User: A tryptophan on a helix marks the site I am looking at on a DUF3247 family protein. How does my nanobody meet it?

Target: MPKYAPHVYTEQAQIATLEHWVKLLDGQERVRIELDDGSMIAGTVAVRPTIQTYRDEQEREGSNGQLRIDHLDASQEPQWIWMDRIVAVHPMPLGAPQVMP

Starting nanobody: EVQLLESGGGEVQPGGSLRLSCAASGFTFSLSDMSWYRQAPGKQREWVSIILRDGTALYAESVKGRFTISRDNAKNTLYLQMSSLRAEDTAVYYCARFTLPGSGYDPRRLRTYWGQGTLVTVKP

Reply: All structures and binding effects here are a prediction model's plausible guesses, not measurements. Numbering runs sequentially along each chain, without an antibody scheme.

The tryptophan is target W21, which, with neighbouring T17, meets L52 in the binder's CDR2 loop. Binder W47 and L58 cover more of that helix, and binder R53 rests on target V87 in a strand. In CDR3, F98, L100 and P101 gather around target Y9 and Q14.

User: What does D to Y at position 33, in CDR1, do?

Reply: It is predicted to strengthen binding. The aspartate has no steady contact, whereas the tyrosine just reaches target W21, I86 and V87, a largely nonpolar patch that probably suits a ring better than a charge. The pose shifts, and binder Y37 and W47 gain hydrogen bonds to target A13 and Q12. This becomes the best design so far.

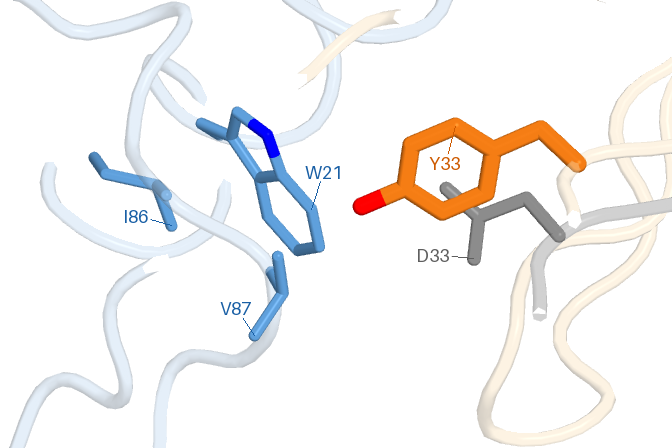
D to Y at position 33 near target W21, I86 and V87, with the old side chain gray, the new one orange and target residues blue. In every panel, a dashed line is a polar contact in that particular model; the discussion ignores those that don't recur across predictions.

User: Building on that, what about Y to W at position 105 with L to M at position 110?

Reply: Predicted binding is weaker, so neither CDR3 mutation stays. The ring at 105 moves from target H7 to Y9, while position 110 has no steady contact either way. Binder R53, F98 and L100 each lose some packing, perhaps because the loop rearranges.

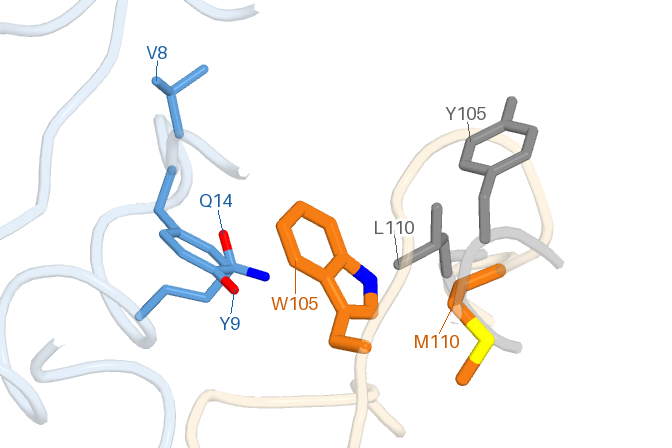
Y to W at position 105 and L to M at position 110 near target Y9 and Q14, with the old binder laid onto the new pose.

User: And R to F at position 53 with S to G at position 103?

Reply: The effect is predicted to be strongly negative, with no reliable placement of the nanobody. In the best design so far, R53 lies against target V87 and S103 grazes target D36. Losing the arginine or loosening CDR3 could each be responsible.

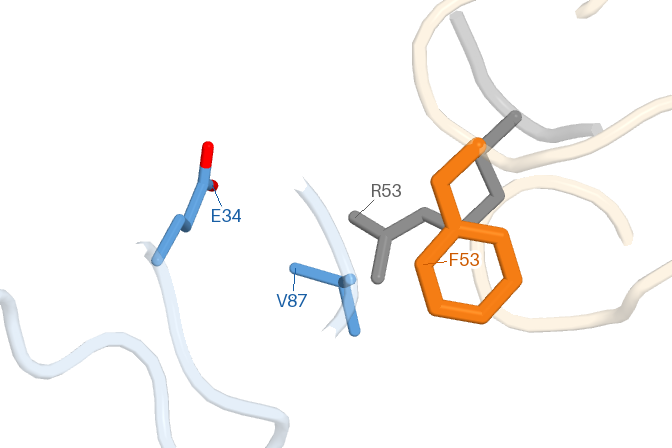
R to F at position 53 beside target E34 and V87.

User: How does S to E at position 35 fare?

Reply: Predicted binding is far weaker, and no convincing complex forms. This small CDR1 serine just brushes target A13, so a longer, charged side chain probably lacks room against the helix.

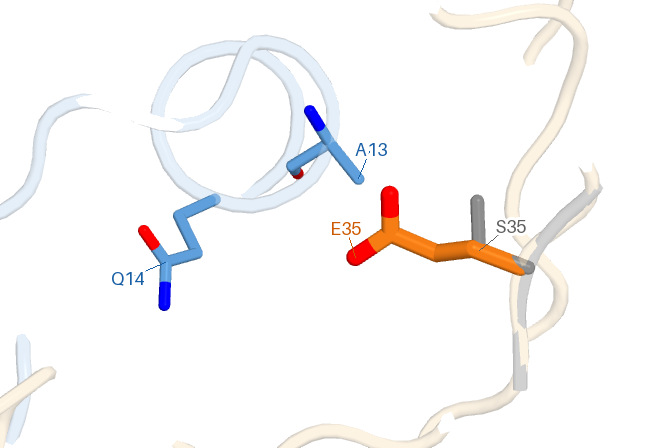
S to E at position 35 near target A13 and Q14, with the variant laid onto the earlier pose.

User: What about I to M at position 50, in CDR2?

Reply: The modelled interface deteriorates sharply. Both side chains sit against target A13, but binder Y37 and W47 lose their hydrogen bonds to target A13 and Q12. New links to target V87 and E34 do not compensate. The stiffer, branched isoleucine may seat the helix better.

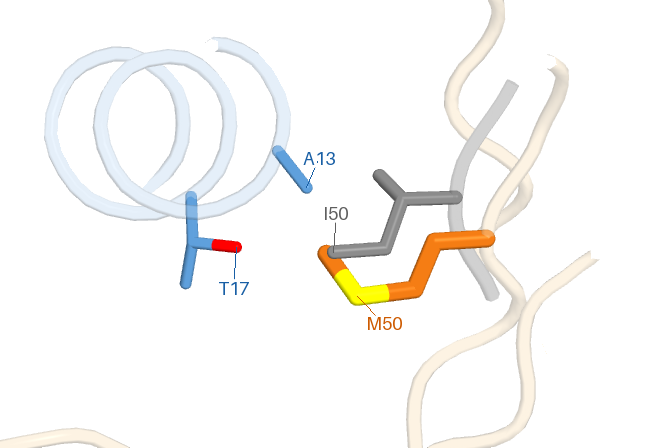
I to M at position 50 beside target A13 and T17.

User: And R to N at position 53 alone?

Reply: It is predicted to weaken binding greatly, leaving the pose uncertain. Arginine's long side chain lies on target V87, and the short, polar asparagine probably cannot cover that nonpolar surface.

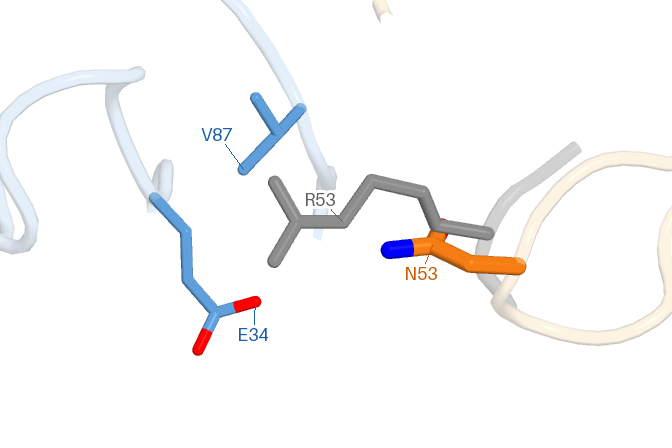
R to N at position 53 beside target E34 and V87.

User: What happens with G to T at position 102 and Y to F at position 105?

Reply: Predicted binding is much weaker, with no dependable pose. Beforehand, binder G102 skims target D36 and D84, and binder Y105 leans on target H7. The loop may need glycine's flexibility or the tyrosine hydroxyl, but this variant cannot say which.

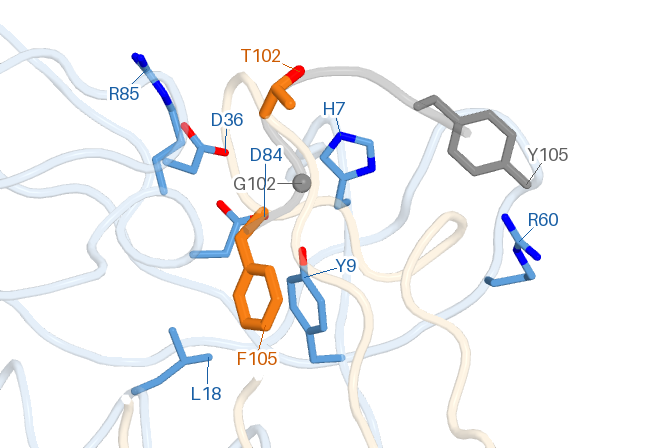
G to T at position 102 and Y to F at position 105, laid onto the earlier pose near target H7, D36 and D84.

User: How about L to R at position 52 with G to N at position 102?

Reply: The predicted effect is strongly negative, and the nanobody finds no clear position. Binder L52 covers target T17 and W21, where a charge may be costly to bury. Replacing the glycine near target D36 and D84 could also contribute.

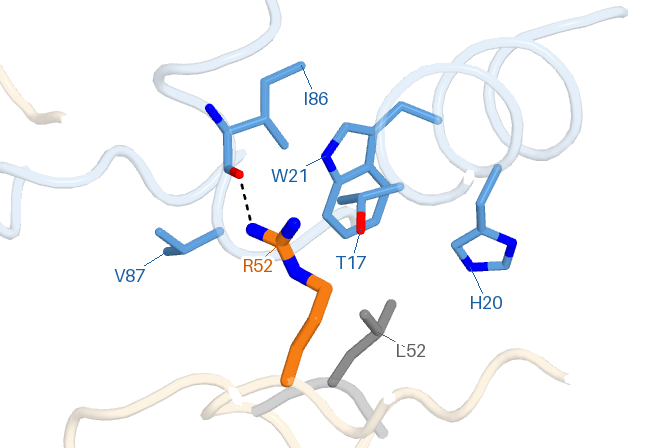
L to R at position 52 near target T17, H20 and W21.

User: What does F to E at position 98 do?

Reply: It greatly weakens predicted binding, and no trustworthy pose remains. The phenylalanine lies against target E11, A13 and Q14. Glutamate would put a negative charge beside target E11, which probably repels it.

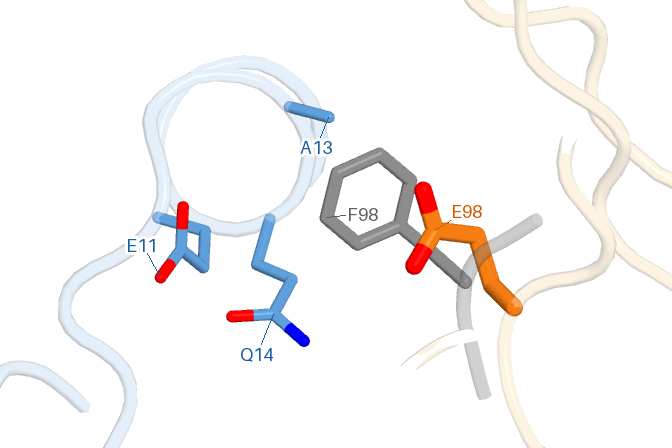
F to E at position 98 beside target E11, A13 and Q14.

User: And F to P at position 98 with T to G at position 99?

Reply: The modelled interface improves. Proline gives up the ring's contacts, but where T99 only grazes target Y9, G99 makes a backbone hydrogen bond to target Q14. Binder T112 takes over from Y37 in hydrogen bonding to target E11, while binder L52 loses its packing with target T17. The pair may reshape the base of CDR3, and both mutations join the best design so far.

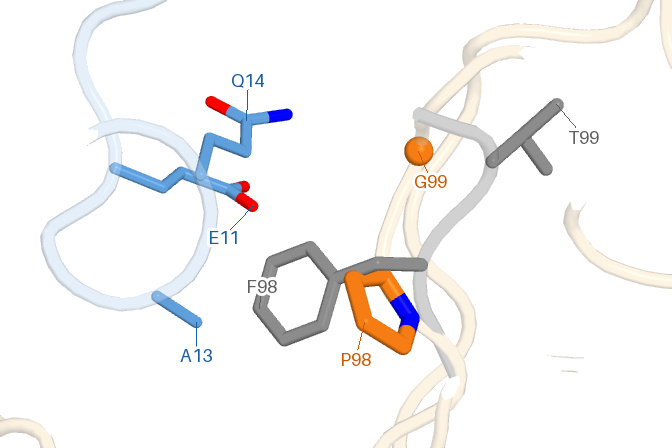
F to P at position 98 and T to G at position 99 near target E11, A13 and Q14.

User: From there, what about T to I at position 56 with L to I at position 110?

Reply: Predicted binding is far weaker. Position 56 still brushes target H20, and position 110 still meets target H7. Binder P101 loses target D36 while binder R53 gains a salt bridge to target E34, small changes that hardly explain the drop.

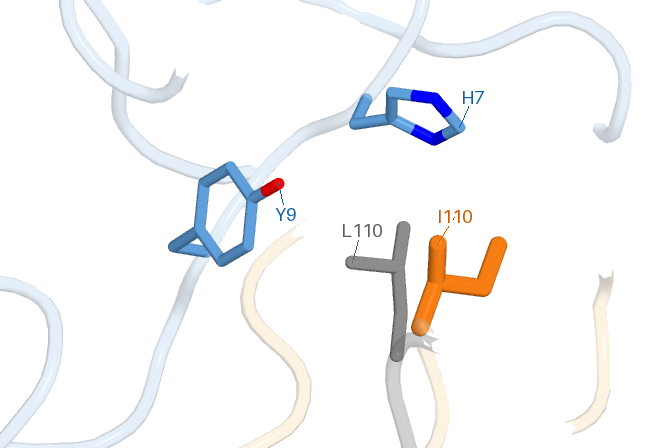
L to I at position 110 near target H7 and Y9.

User: What of R to Y at position 53 with P to L at position 101?

Reply: Together they are predicted to weaken binding severely, with no settled pose. Two supports change at once: R53 on target V87, and P101 against target Y9, D36 and D84. Either loss might suffice.

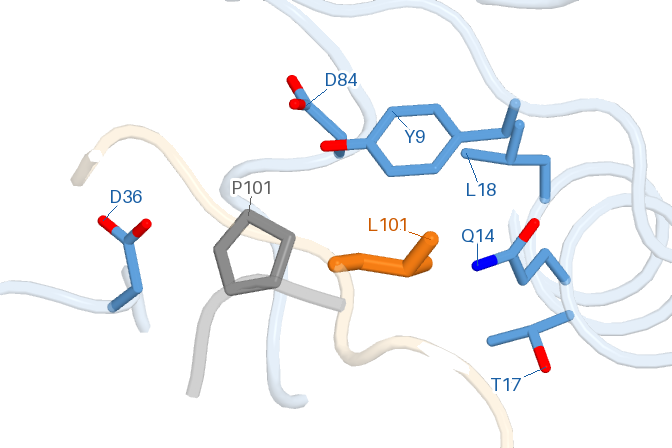
P to L at position 101 among target Y9, D36 and D84.

User: And L to P at position 100 with L to I at position 110?

Reply: The modelled interface deteriorates markedly. Binder L100 fits against target Y9, Q14 and T17, while proline, probably too short, only skims the first two. Position 110 lets go of target H7, and binder Y37 loses its hold on target A13.

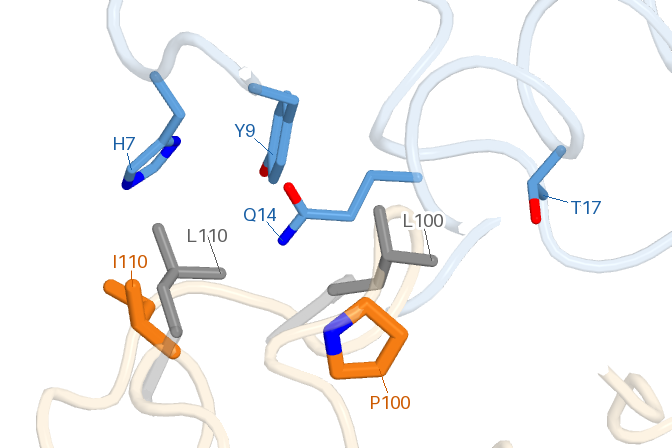
L to P at position 100 and L to I at position 110 near target H7, Y9, Q14 and T17.

User: How does G to S at position 99 with P to N at position 107 fare?

Reply: Binding is predicted to be much weaker. The backbone hydrogen bond from G99 to target Q14 fades to a light touch, and position 107 has no steady contact either way. The pose shifts, costing binder Y37 and W47 hydrogen bonds to the helix. The glycine, the proline or both may set the loop's shape.

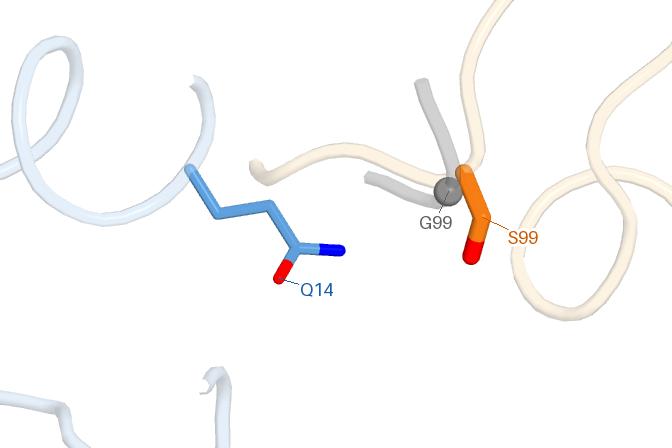
G to S at position 99 beside target Q14.

User: What about Y to V at position 33 with P to E at position 107?

Reply: The predicted effect is negative. In the best design so far, Y33 rests on target T17 and hydrogen bonds to the backbone of target I86. Valine has no hydroxyl and scarcely reaches that threonine, a plausible cause, though position 107 could matter even without steady contacts.

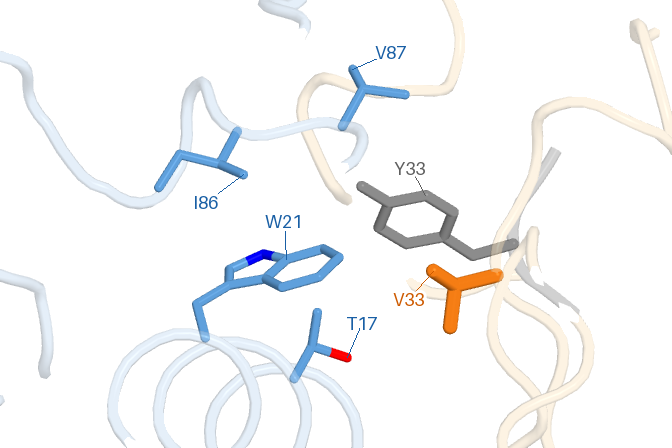
Y to V at position 33 near target T17, W21 and I86.

User: And P to V at position 101 with L to I at position 110?

Reply: Predicted binding weakens drastically, and the nanobody cannot be placed with confidence. Binder P101 normally nestles against target Y9, D36 and D84, and binder L110 against target H7. Both replacements branch close to the backbone, which may distort CDR3.

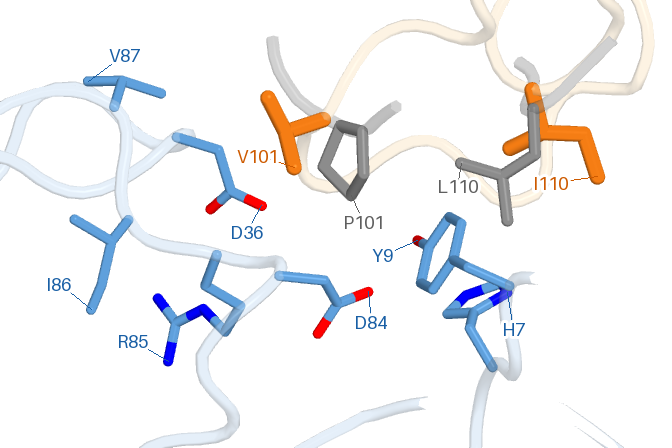
P to V at position 101 and L to I at position 110 near target H7, Y9, D36 and D84.

User: What happens with A to T at position 57 and R to D at position 109?

Reply: Predicted binding is stronger, making this the best design so far. Neither position, in CDR2 and CDR3 respectively, steadily touches the target before or after. Binder L52 regains target T17 and binder T56 settles onto target H20, so the benefit seems indirect, and its source is unclear.

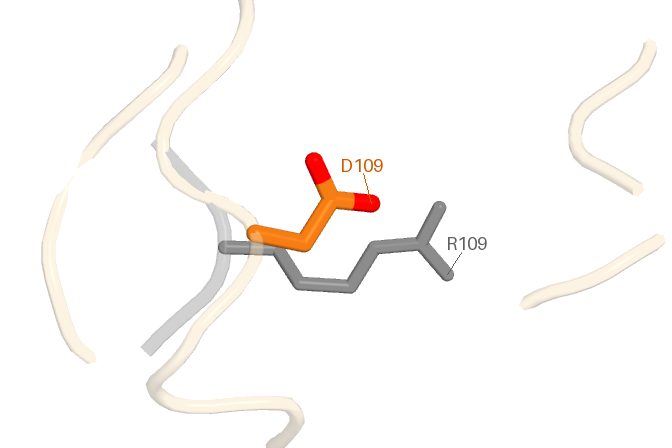
R to D at position 109, with no target residue close enough to draw.

User: On that design, what does P to N at position 101 do?

Reply: It is predicted to weaken binding greatly. Asparagine hydrogen bonds to target D36 and still meets target D84, but loses proline's contact with target Y9. The new bond apparently cannot replace a rigid ring lying against an aromatic one.

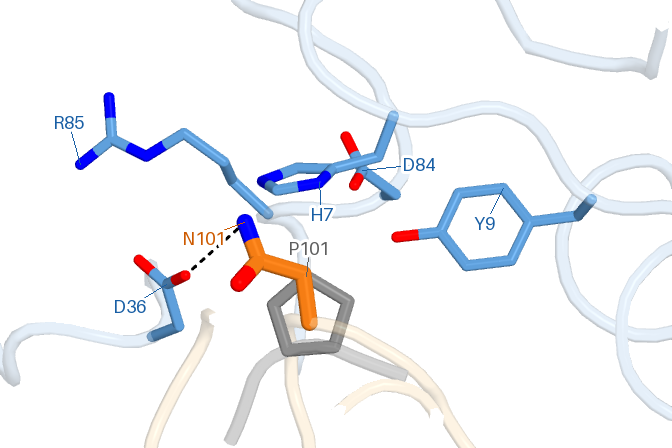
P to N at position 101 near target Y9, D36 and D84.

User: And Y to E at position 33 with R to I at position 53?

Reply: The predicted effect is heavily negative, with no credible pose. The variant removes both the tyrosine that bonds to the backbone of target I86 and the arginine on target V87, probably releasing that edge of the site.

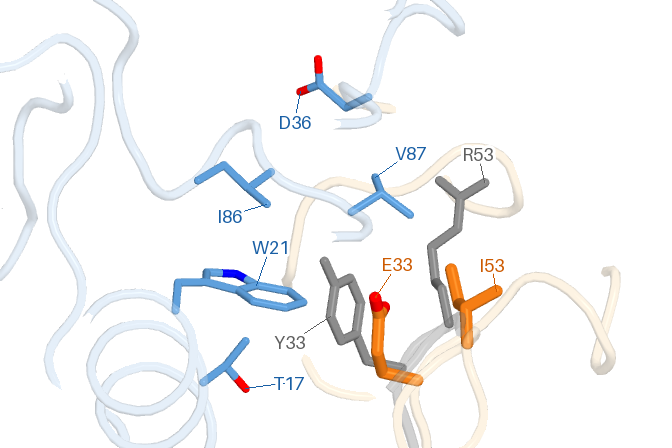
Y to E at position 33 and R to I at position 53 near target W21, I86 and V87.

User: Which design is best overall?

Reply: The one combining D to Y at position 33, A to T at position 57, F to P at position 98, T to G at position 99 and R to D at position 109. Its predicted binding is far stronger than the starting nanobody's, and its interface is modelled with confidence.

Final nanobody: EVQLLESGGGEVQPGGSLRLSCAASGFTFSLSYMSWYRQAPGKQREWVSIILRDGTTLYAESVKGRFTISRDNAKNTLYLQMSSLRAEDTAVYYCARPGLPGSGYDPRDLRTYWGQGTLVTVKP

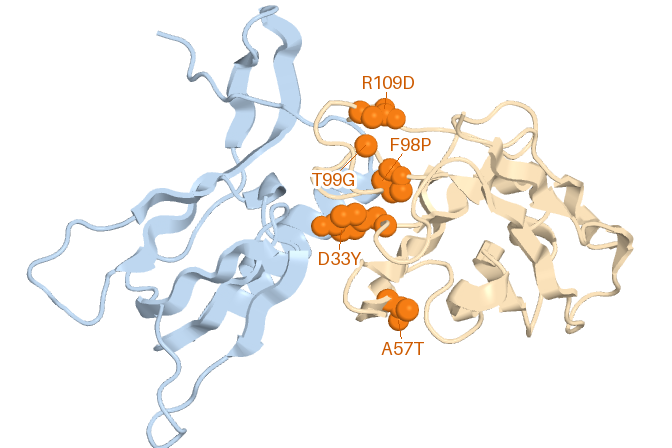
The whole final complex, with the target pale blue, the binder pale orange and side chains that differ from the start as orange spheres.

User: So what does this target want from a binder?

Reply: The predictions favor aromatic and aliphatic side chains along the target helix: binder Y37, W47 and I50 around target Q12 and A13, and binder L52 and L58, helped by T56, around target H20 and W21. Beside the helix, they favor a tyrosine at 33 reaching the backbone of target I86, and a long arginine at 53 over target V87.

In CDR3, they favor P98 paired with G99, whose backbone bonds to target Q14, then a leucine at 100 and a rigid proline at 101 against target Y9. Binder L110 covers target H7, and binder T112 hydrogen bonds to target E11.

They disfavor glutamate at binder positions 35 and 98, methionine at 50, and asparagine at 53 or 101. Replacing binder G102 or L110 also looks risky, though that evidence comes only from paired mutations. A new polar link is not enough by itself: every variant that gains the salt bridge to target E34 has weaker predicted binding, so the existing packing and backbone hydrogen bonds appear to matter more.